Client: The target is a DUF3219 domain-containing protein from Marinococcus.

Target sequence: MIYIDSRAFQEETLRRYDRTEEGKQLVEFTFLVTHEEYHDVTVLLYENDFNVQVGESEPFQAEILQYSTDTVNLYEPGSRSRYTLALIEKLTEEPQLFG

Starting minibinder sequence: SAEARRLVRRAVRRSRRRIRRLARRFRGRPQVLLASVIDKNGNEIIADIQVLSVRGDEARLRVRLINKATGEPYGEPQEVTVDLNQ

The two are predicted to dock like this:
């Protein structure tokens, strides 16, 4: 279960949950979005500033690194679309040089 | 409607740099970007811009408009072709 601003998303596939070379948290996962969820998910993602929690791990603040979907038209009742979402930590505690 | 078509054109125009960036890295999977525009009544409308395909210097986009406040669709999805050199 992955939480974005307290909205629960059941991942189909957790592709990546790791730190980048710069030390930033990165999560990439797939999930299904229904016709009924489409508008709320879109409004959520538009904010592009999220508190993200992967399972019971420490939450982190993130923005969208990459966002893709299949070509399903979610305006059609009964439709579902597969989303691929990569979220990257907005603030990093990189080591500073001396001084 | 005419308003919806105007909003799509505005959203695409505002997003040209981002669209061009996605199109240059197009690997056959549709990529999405989100933008906003204001309609004639002052409502904030989110544009869900999906790059469907890239052929030469042209990209085909699908744009869906969503009223941010209500979550309601603003017209039907529209397909737009853009020239990546403009």
């Amino acid at each position: 279960m992955i939480y974005i601003d307290s909205r629960a998303f059941q991942e189909e596939t957790l592709r990546r949950y790791d730190r980048t070379e710069e030390g930033k948290q990165l999560v990439e996962f797939t999930f299904l979005v229904t016709h009924e969820e489409y508008h709320d998910v879109t409004v959520l993602l538009y904010e592009n500033d999220f508190n993200v929690q992967v399972g019971e791990s420490e939450p982190f603040q993130a923005e969208i690194l990459q966002y893709s979907t299949d070509t399903v038209n979610l305006y059609e009742p009964g439709s579902r679309s597969r989303y691929t979402l990569a979220l990257i930590e907005k603030l990093t505690e990189e080591p500073q040089l001396f001084g | 409607s005419a308003e919806a078509r105007r909003l799509v054109r505005r959203a695409v125009r505002r997003s040209r740099r981002r669209i061009r960036r996605l199109a240059r890295r197009f690997r056959g999977r549709p990529q999405v970007l989100l933008a906003s525009v204001i309609d004639k009544n002052g409502n904030e409308i989110i544009a869900d811009i999906q790059v469907l395909s890239v052929r030469g210097d042209e990209a085909r986009l699908r744009v869906r408009l969503i009223n941010k406040a209500t979550g309601e669709p603003y017209g039907e999805p529209q397909e737009v072709t853009v020239d990546l050199n403009q």

Consultant: Every structure and binding effect we discuss is inferred by computation, not measured.

Client: Suppose Ala35Leu and Pro77Phe go into the binder. What happens to its binding?

Consultant: Little change is predicted, so the starting design remains the running best. Binder position 35, on the first strand, only grazes target Tyr46 as either alanine or leucine. In a binder loop, Pro77 rests against target Tyr75, whereas phenylalanine rests against target Asn73, apparently an even trade.

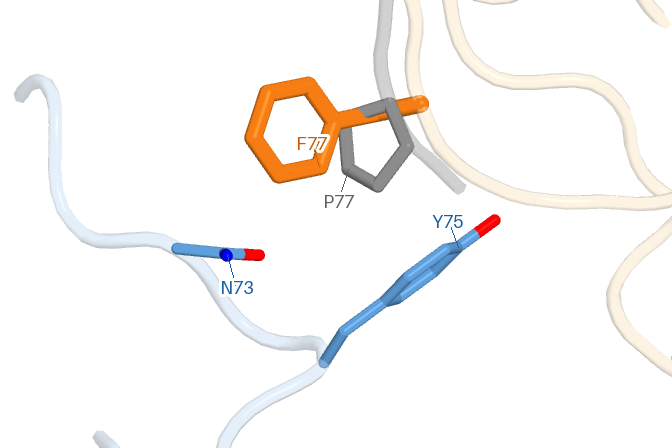
Pro77Phe beside target Asn73 and Tyr75, with the old side chain gray, the new one orange and target residues blue. Throughout, dashed lines are the polar contacts of just the one model drawn; the discussion ignores those that don't recur across predictions.

Client: Imagine a design differing from the running best only by Ile46Tyr and Glu72Gln. How does its affinity compare?

Consultant: Predicted affinity is far lower, and both changes are dropped. Binder Ile46, on the second strand, packs against the target's helical Val43 and Tyr46, while binder loop residue Glu72 has no steady contact. The altered binder cannot be placed reliably, so its contacts are unknown. Tyrosine may be too bulky there, but neither change can be singled out.

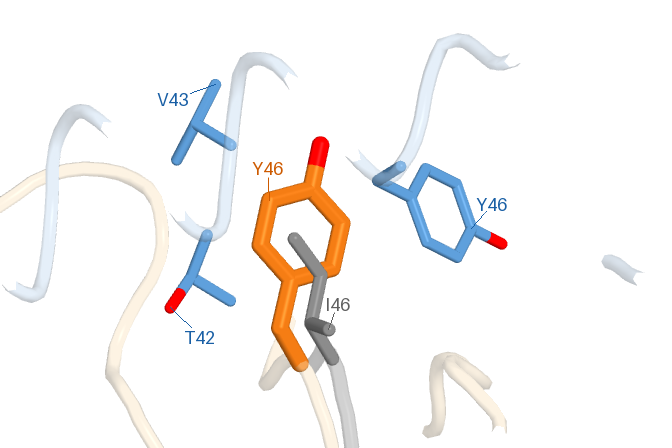
The binder's Ile46Tyr, with target Thr42, Val43 and Tyr46.

Client: Give a verdict on Arg64Phe: tighter, looser or the same?

Consultant: About the same, by prediction, so arginine stays. On the binder's third strand, Arg64 lies against target Tyr38 and Tyr75. Phenylalanine keeps that packing and reaches target Asn73. However, binder Gln31 stops packing against target Gln66, and binder Gln50 loses its hydrogen bond to target Thr69, which may cancel the gain.

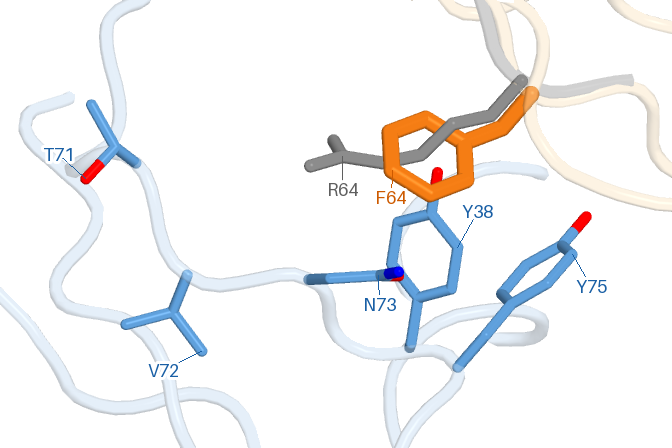
Arg64Phe among target Tyr38, Asn73 and Tyr75.

Client: What happens if Ile66Met is introduced?

Consultant: Predicted binding improves greatly, making this the running best. Binder Ile66, on the third strand, touches the target's helical Tyr38 and Thr42. Methionine holds on to these and adds target His39, suggesting that its longer, unbranched side chain follows the helix surface better. Elsewhere, binder Leu34 picks up target Thr42, and binder Gln50 gains a hydrogen bond to the backbone of target Thr69.

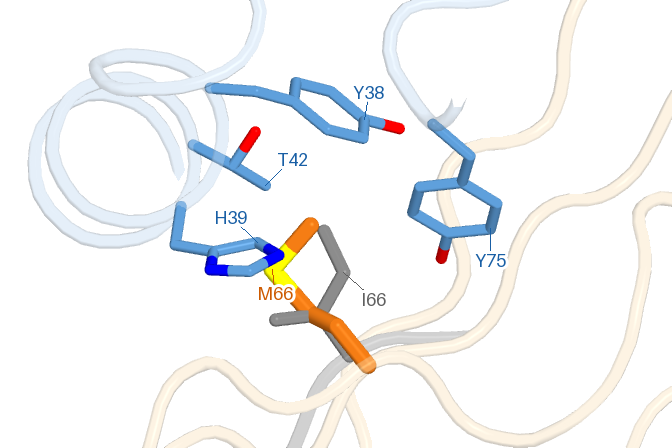
Ile66Met with target Tyr38, His39, Thr42 and Tyr75.

Client: Picture that design with Gln31Ser and Leu34Phe added. Is affinity higher or lower?

Consultant: Much lower, as modelled, so neither is kept. Both sit on the binder's first strand. Gln31 packs against target Gln66, while the shorter serine merely brushes target Tyr67 and Ser68. Binder Leu34 nestles among target Thr42, Leu45, Tyr46 and Tyr67, and phenylalanine loses Thr42. Binder Arg64 also loses a hydrogen bond to the backbone of target Val72. This design alone cannot apportion the blame.

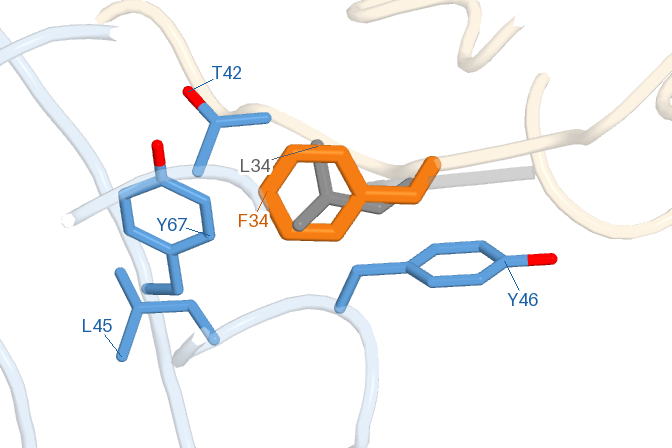
Leu34Phe amid target Thr42, Leu45, Tyr46 and Tyr67.

Client: Tighter, looser or the same with Arg29Thr?

Consultant: The same, as far as the predictions tell, so it is not adopted. Arg29, in a binder loop, sits near the target's similarly positive Arg15. Threonine removes that pairing and skims target Ser68, while binder Lys68 gains packing against target Val43. The repulsion presumably costs little to begin with.

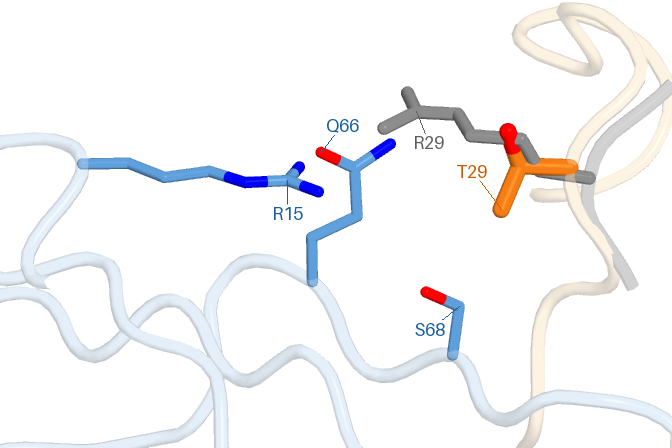
Arg29Thr near target Arg15, Gln66 and Ser68.

Client: Suppose Leu34Phe comes in by itself. What does binding do?

Consultant: It is expected to weaken sharply, so leucine stays. The ring again touches target Leu45, Tyr46 and Tyr67 but gives up Thr42, and binder Arg64 again loses its bond to target Val72. This change is therefore damaging even without Gln31Ser. The space between the target's helix and strand seems to fit leucine better than a larger, rigid ring.

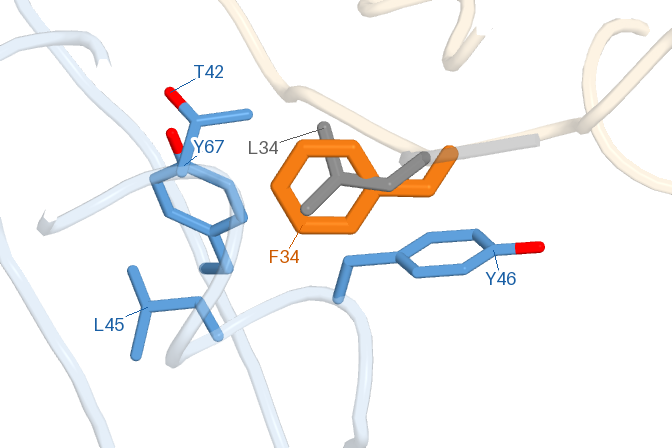
Leu34Phe with target residues Thr42, Leu45, Tyr46 and Tyr67 around it.

Client: How does a version carrying Gln50Ile and Gly75Trp compare with the running best?

Consultant: Its computed affinity is far lower, and it is set aside. Binder Gln50, on the second strand, hydrogen-bonds to target Thr69 and to the backbone of Thr69 and Asp70. Isoleucine's side chain cannot make those bonds. Binder loop position 75 hardly reaches target Tyr75 as glycine or tryptophan. Binder Leu34 and Met66 also lose target Thr42 and Tyr38 respectively, though binder Lys68 gains Val43. The missing hydrogen bonds are a plausible cause, but tryptophan could contribute.

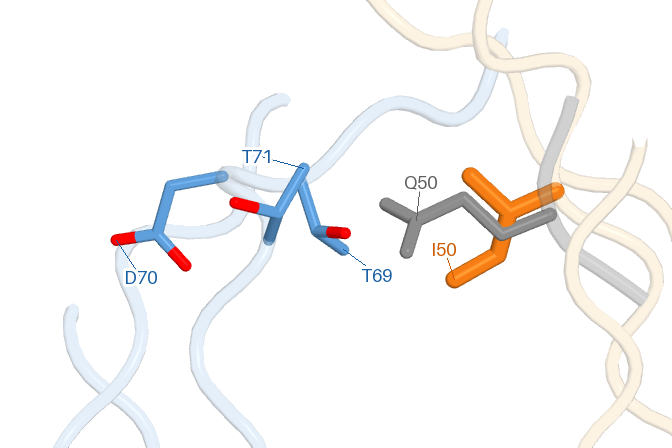
Gln50Ile beside target Thr69, Asp70 and Thr71.

Client: Your verdict on Ser36Leu?

Consultant: Tighter, by prediction, and it becomes the running best. Ser36, on the binder's first strand, both hydrogen-bonds to and packs against target Tyr46. Leucine only packs, but its larger nonpolar surface probably suits the aromatic ring. Binder Gly71 gains a backbone hydrogen bond to target Tyr75 as binder Leu65 loses its own, and binder Arg64 lets go of target Tyr38 and Tyr75.

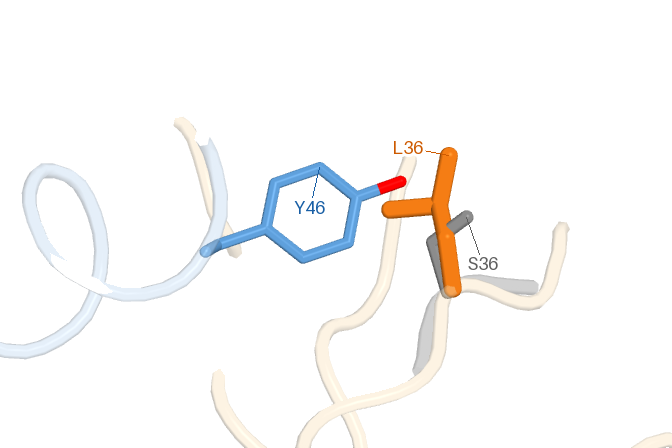
Ser36Leu next to target Tyr46.

Client: If Arg64Glu is introduced, what happens to binding?

Consultant: It is predicted to weaken greatly, so the change is dropped. Binder Arg64 now hydrogen-bonds to the backbone of target Thr71, whereas glutamate cannot donate that bond and scarcely meets target Tyr38 and Tyr75. Binder Pro30 loses its backbone bond to target Thr69, binder Leu34 its packing against Thr42, and binder Asp48 its bond to Tyr38. A negative charge here may unsettle the wider interface.

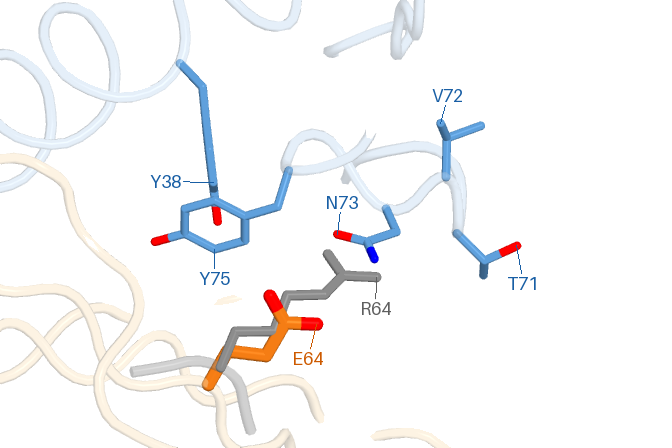
Arg64Glu with target Tyr38, Thr71 and Tyr75.

Client: Imagine Lys68Asp as the only difference. Where does affinity land?

Consultant: Far below the running best in the predictions, so lysine stays. This binder loop residue bonds through its backbone to target His39 either way, but only lysine's long side chain lies across target Val43 and Tyr46. Aspartate may also be repelled by target Glu47, lysine's salt-bridge partner in the starting design. Reshuffled contacts around target Tyr75 evidently do not compensate.

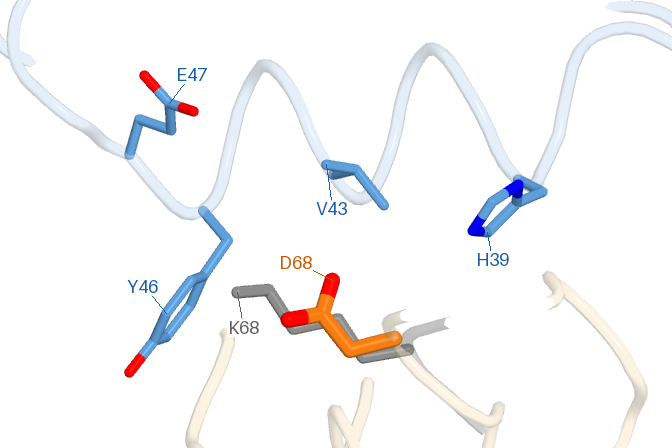
Lys68Asp near target His39, Val43, Tyr46 and Glu47.

Client: Is Arg64Pro tighter, looser or the same?

Consultant: Looser, as modelled, and it is not kept. Proline gives up arginine's bond to the backbone of target Thr71 and only grazes target Tyr38 and Tyr75. Binder Gln50 loses its bonds to target Thr69, and binder Leu34 loses target Tyr67. Proline lacks a backbone amide hydrogen and may distort the third strand.

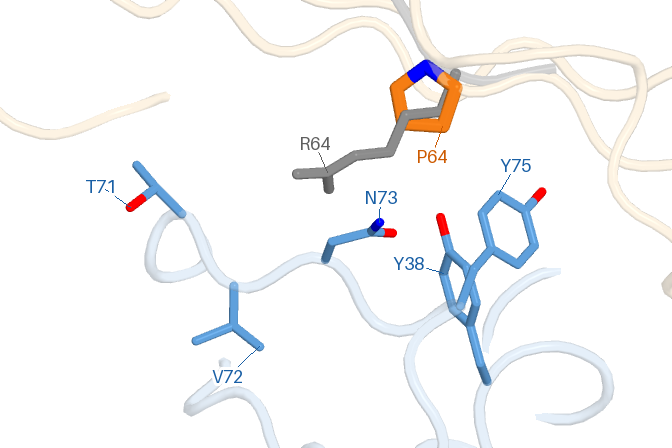
Arg64Pro alongside target Tyr38, Thr71 and Tyr75.

Client: Suppose the binder takes on Pro30Leu. What follows?

Consultant: Binding is expected to improve, giving a new running best. Position 30, on the binder's first strand, keeps its backbone-to-backbone hydrogen bond with target Thr69, and leucine adds packing against target Asp70, although binder Leu34 slips off target Tyr67. The added packing may help, as may a backbone better suited to a strand.

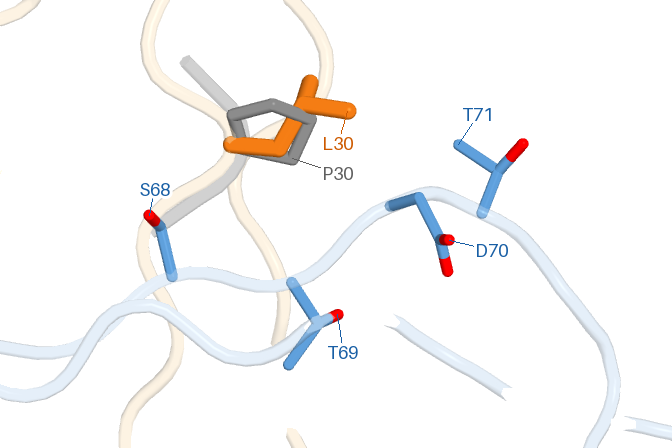
Pro30Leu along target Ser68, Thr69, Asp70 and Thr71.

Client: Take a version differing only by Asp48Glu and Arg64Gln. How does its affinity compare?

Consultant: Predicted affinity is higher, and both changes carry forward. On the binder's second strand, Asp48 hardly reaches target Tyr38, while the longer glutamate hydrogen-bonds to it and packs against it. Binder position 64 trades a bond to the backbone of target Val72 for packing against Tyr75. Binder Phe26, Leu30 and Val32 also gain contact with target Gln66, Thr71 and Ser68 respectively. The credit belongs to the pair, since neither change appears alone.

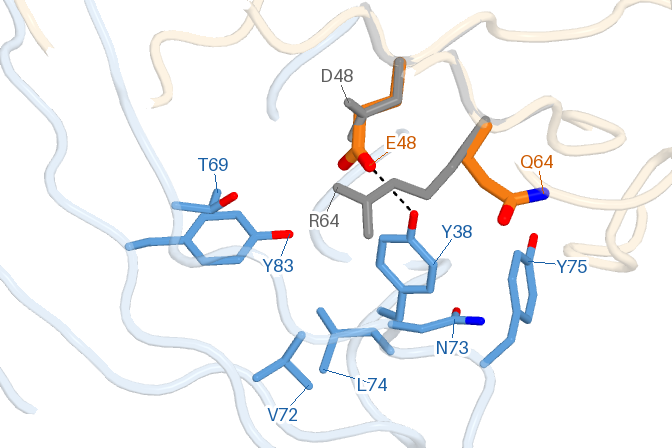
Arg64Gln and Asp48Glu with target residues including Tyr38, Val72 and Tyr75.

Client: What is the verdict on Arg62Glu?

Consultant: Looser binding is predicted, so arginine stays. Arg62, on the binder's third strand, packs against target Thr71 and hydrogen-bonds to its backbone. Glutamate touches target Val72 instead. Binder Gln50 shifts its bonding from the backbone of target Thr69 to that of Thr71 and Val72, and binder Phe26 leaves target Gln66. This target loop seems to prefer a hydrogen-bond donor at binder position 62.

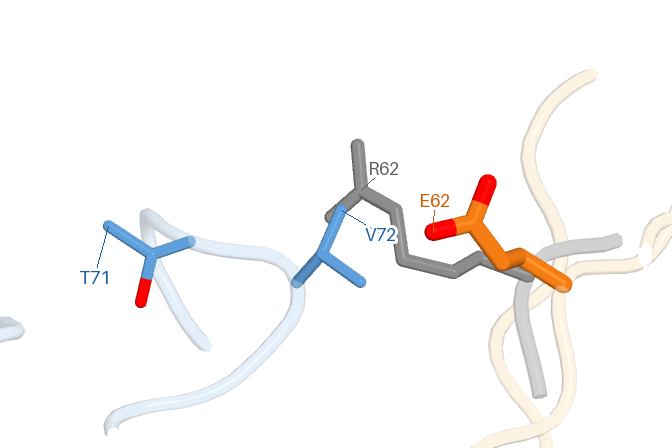
Arg62Glu beside target Thr71 and Val72.

Client: Say Phe26Leu is introduced. What happens to binding?

Consultant: Computed binding weakens greatly, and phenylalanine is retained. From the binder's helix, Phe26 leans on target Gln66, whereas leucine finds no lasting contact. Binder Gln50 loses its bond to the backbone of target Thr69, and binder Arg62 its packing against Thr71, though binder Leu34 regains Tyr67. The ring may help seat the binder as well as touch the target.

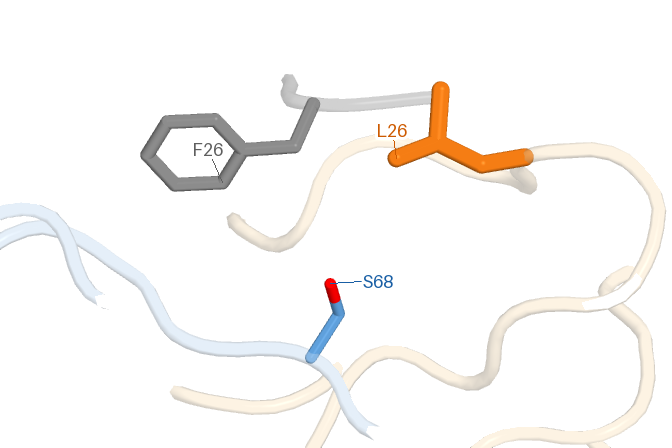
Phe26Leu near target Ser68, with the old binder laid onto the new pose.

Client: Imagine the running best with just Arg29His. How does affinity compare?

Consultant: It is predicted to be roughly unchanged, so the running best stands. Binder Arg29 only brushes target Ser68, and histidine makes no steady contact. As with threonine, this loop position appears to contribute little.

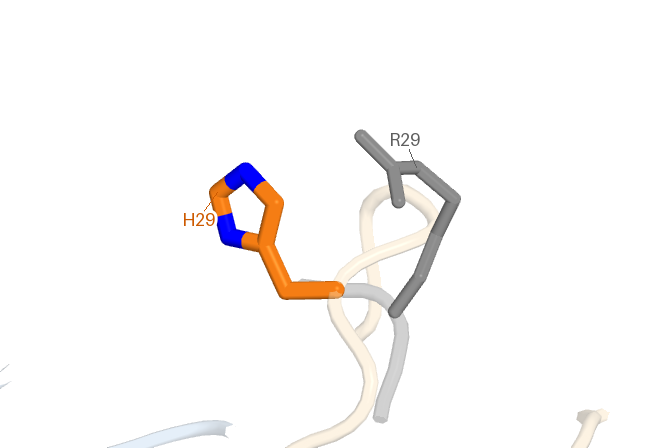
Arg29His, with no target residue close enough to be drawn.

Client: Which design is best overall?

Consultant: The one combining Pro30Leu, Ser36Leu, Asp48Glu, Arg64Gln and Ile66Met. It is predicted to bind far better than the start, with a confidently modelled interface.

Its sequence is: SAEARRLVRRAVRRSRRRIRRLARRFRGRLQVLLALVIDKNGNEIIAEIQVLSVRGDEARLRVQLMNKATGEPYGEPQEVTVDLNQ

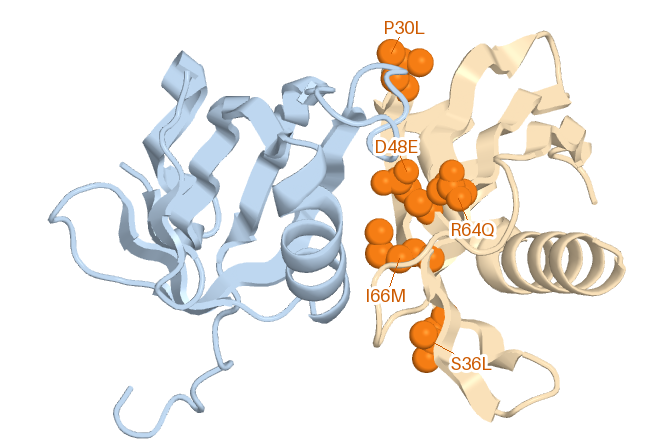
The whole final complex, with the target pale blue, the binder pale orange and side chains that differ from the start as orange spheres.

Client: What does this target want from a binder?

Consultant: The predictions favor a first strand that pairs backbones with the target, binder Leu30 with target Thr69 and binder Val32 with target Tyr67, while the binder's aromatic Phe26 rests against target Gln66. Over the target's helical surface from Tyr38 to Tyr46, they favor aliphatic binder side chains: Leu34, Leu36, Ile46 and the flexible Met66, joined by the long, positive Lys68.

At the target's Thr69 to Thr71 stretch, they favor hydrogen-bond donors, namely binder Gln50 and Arg62. Binder Glu48 and Gln64 are favored as a pair against target Tyr38 and Tyr75, while binder position 29 is tolerant.

They disfavor phenylalanine at binder position 34, leucine at 26, proline at 64, and acidic side chains at 62, 64 or 68. Tyrosine at 46 and isoleucine at 50 are also suspect, though each appears only alongside another change.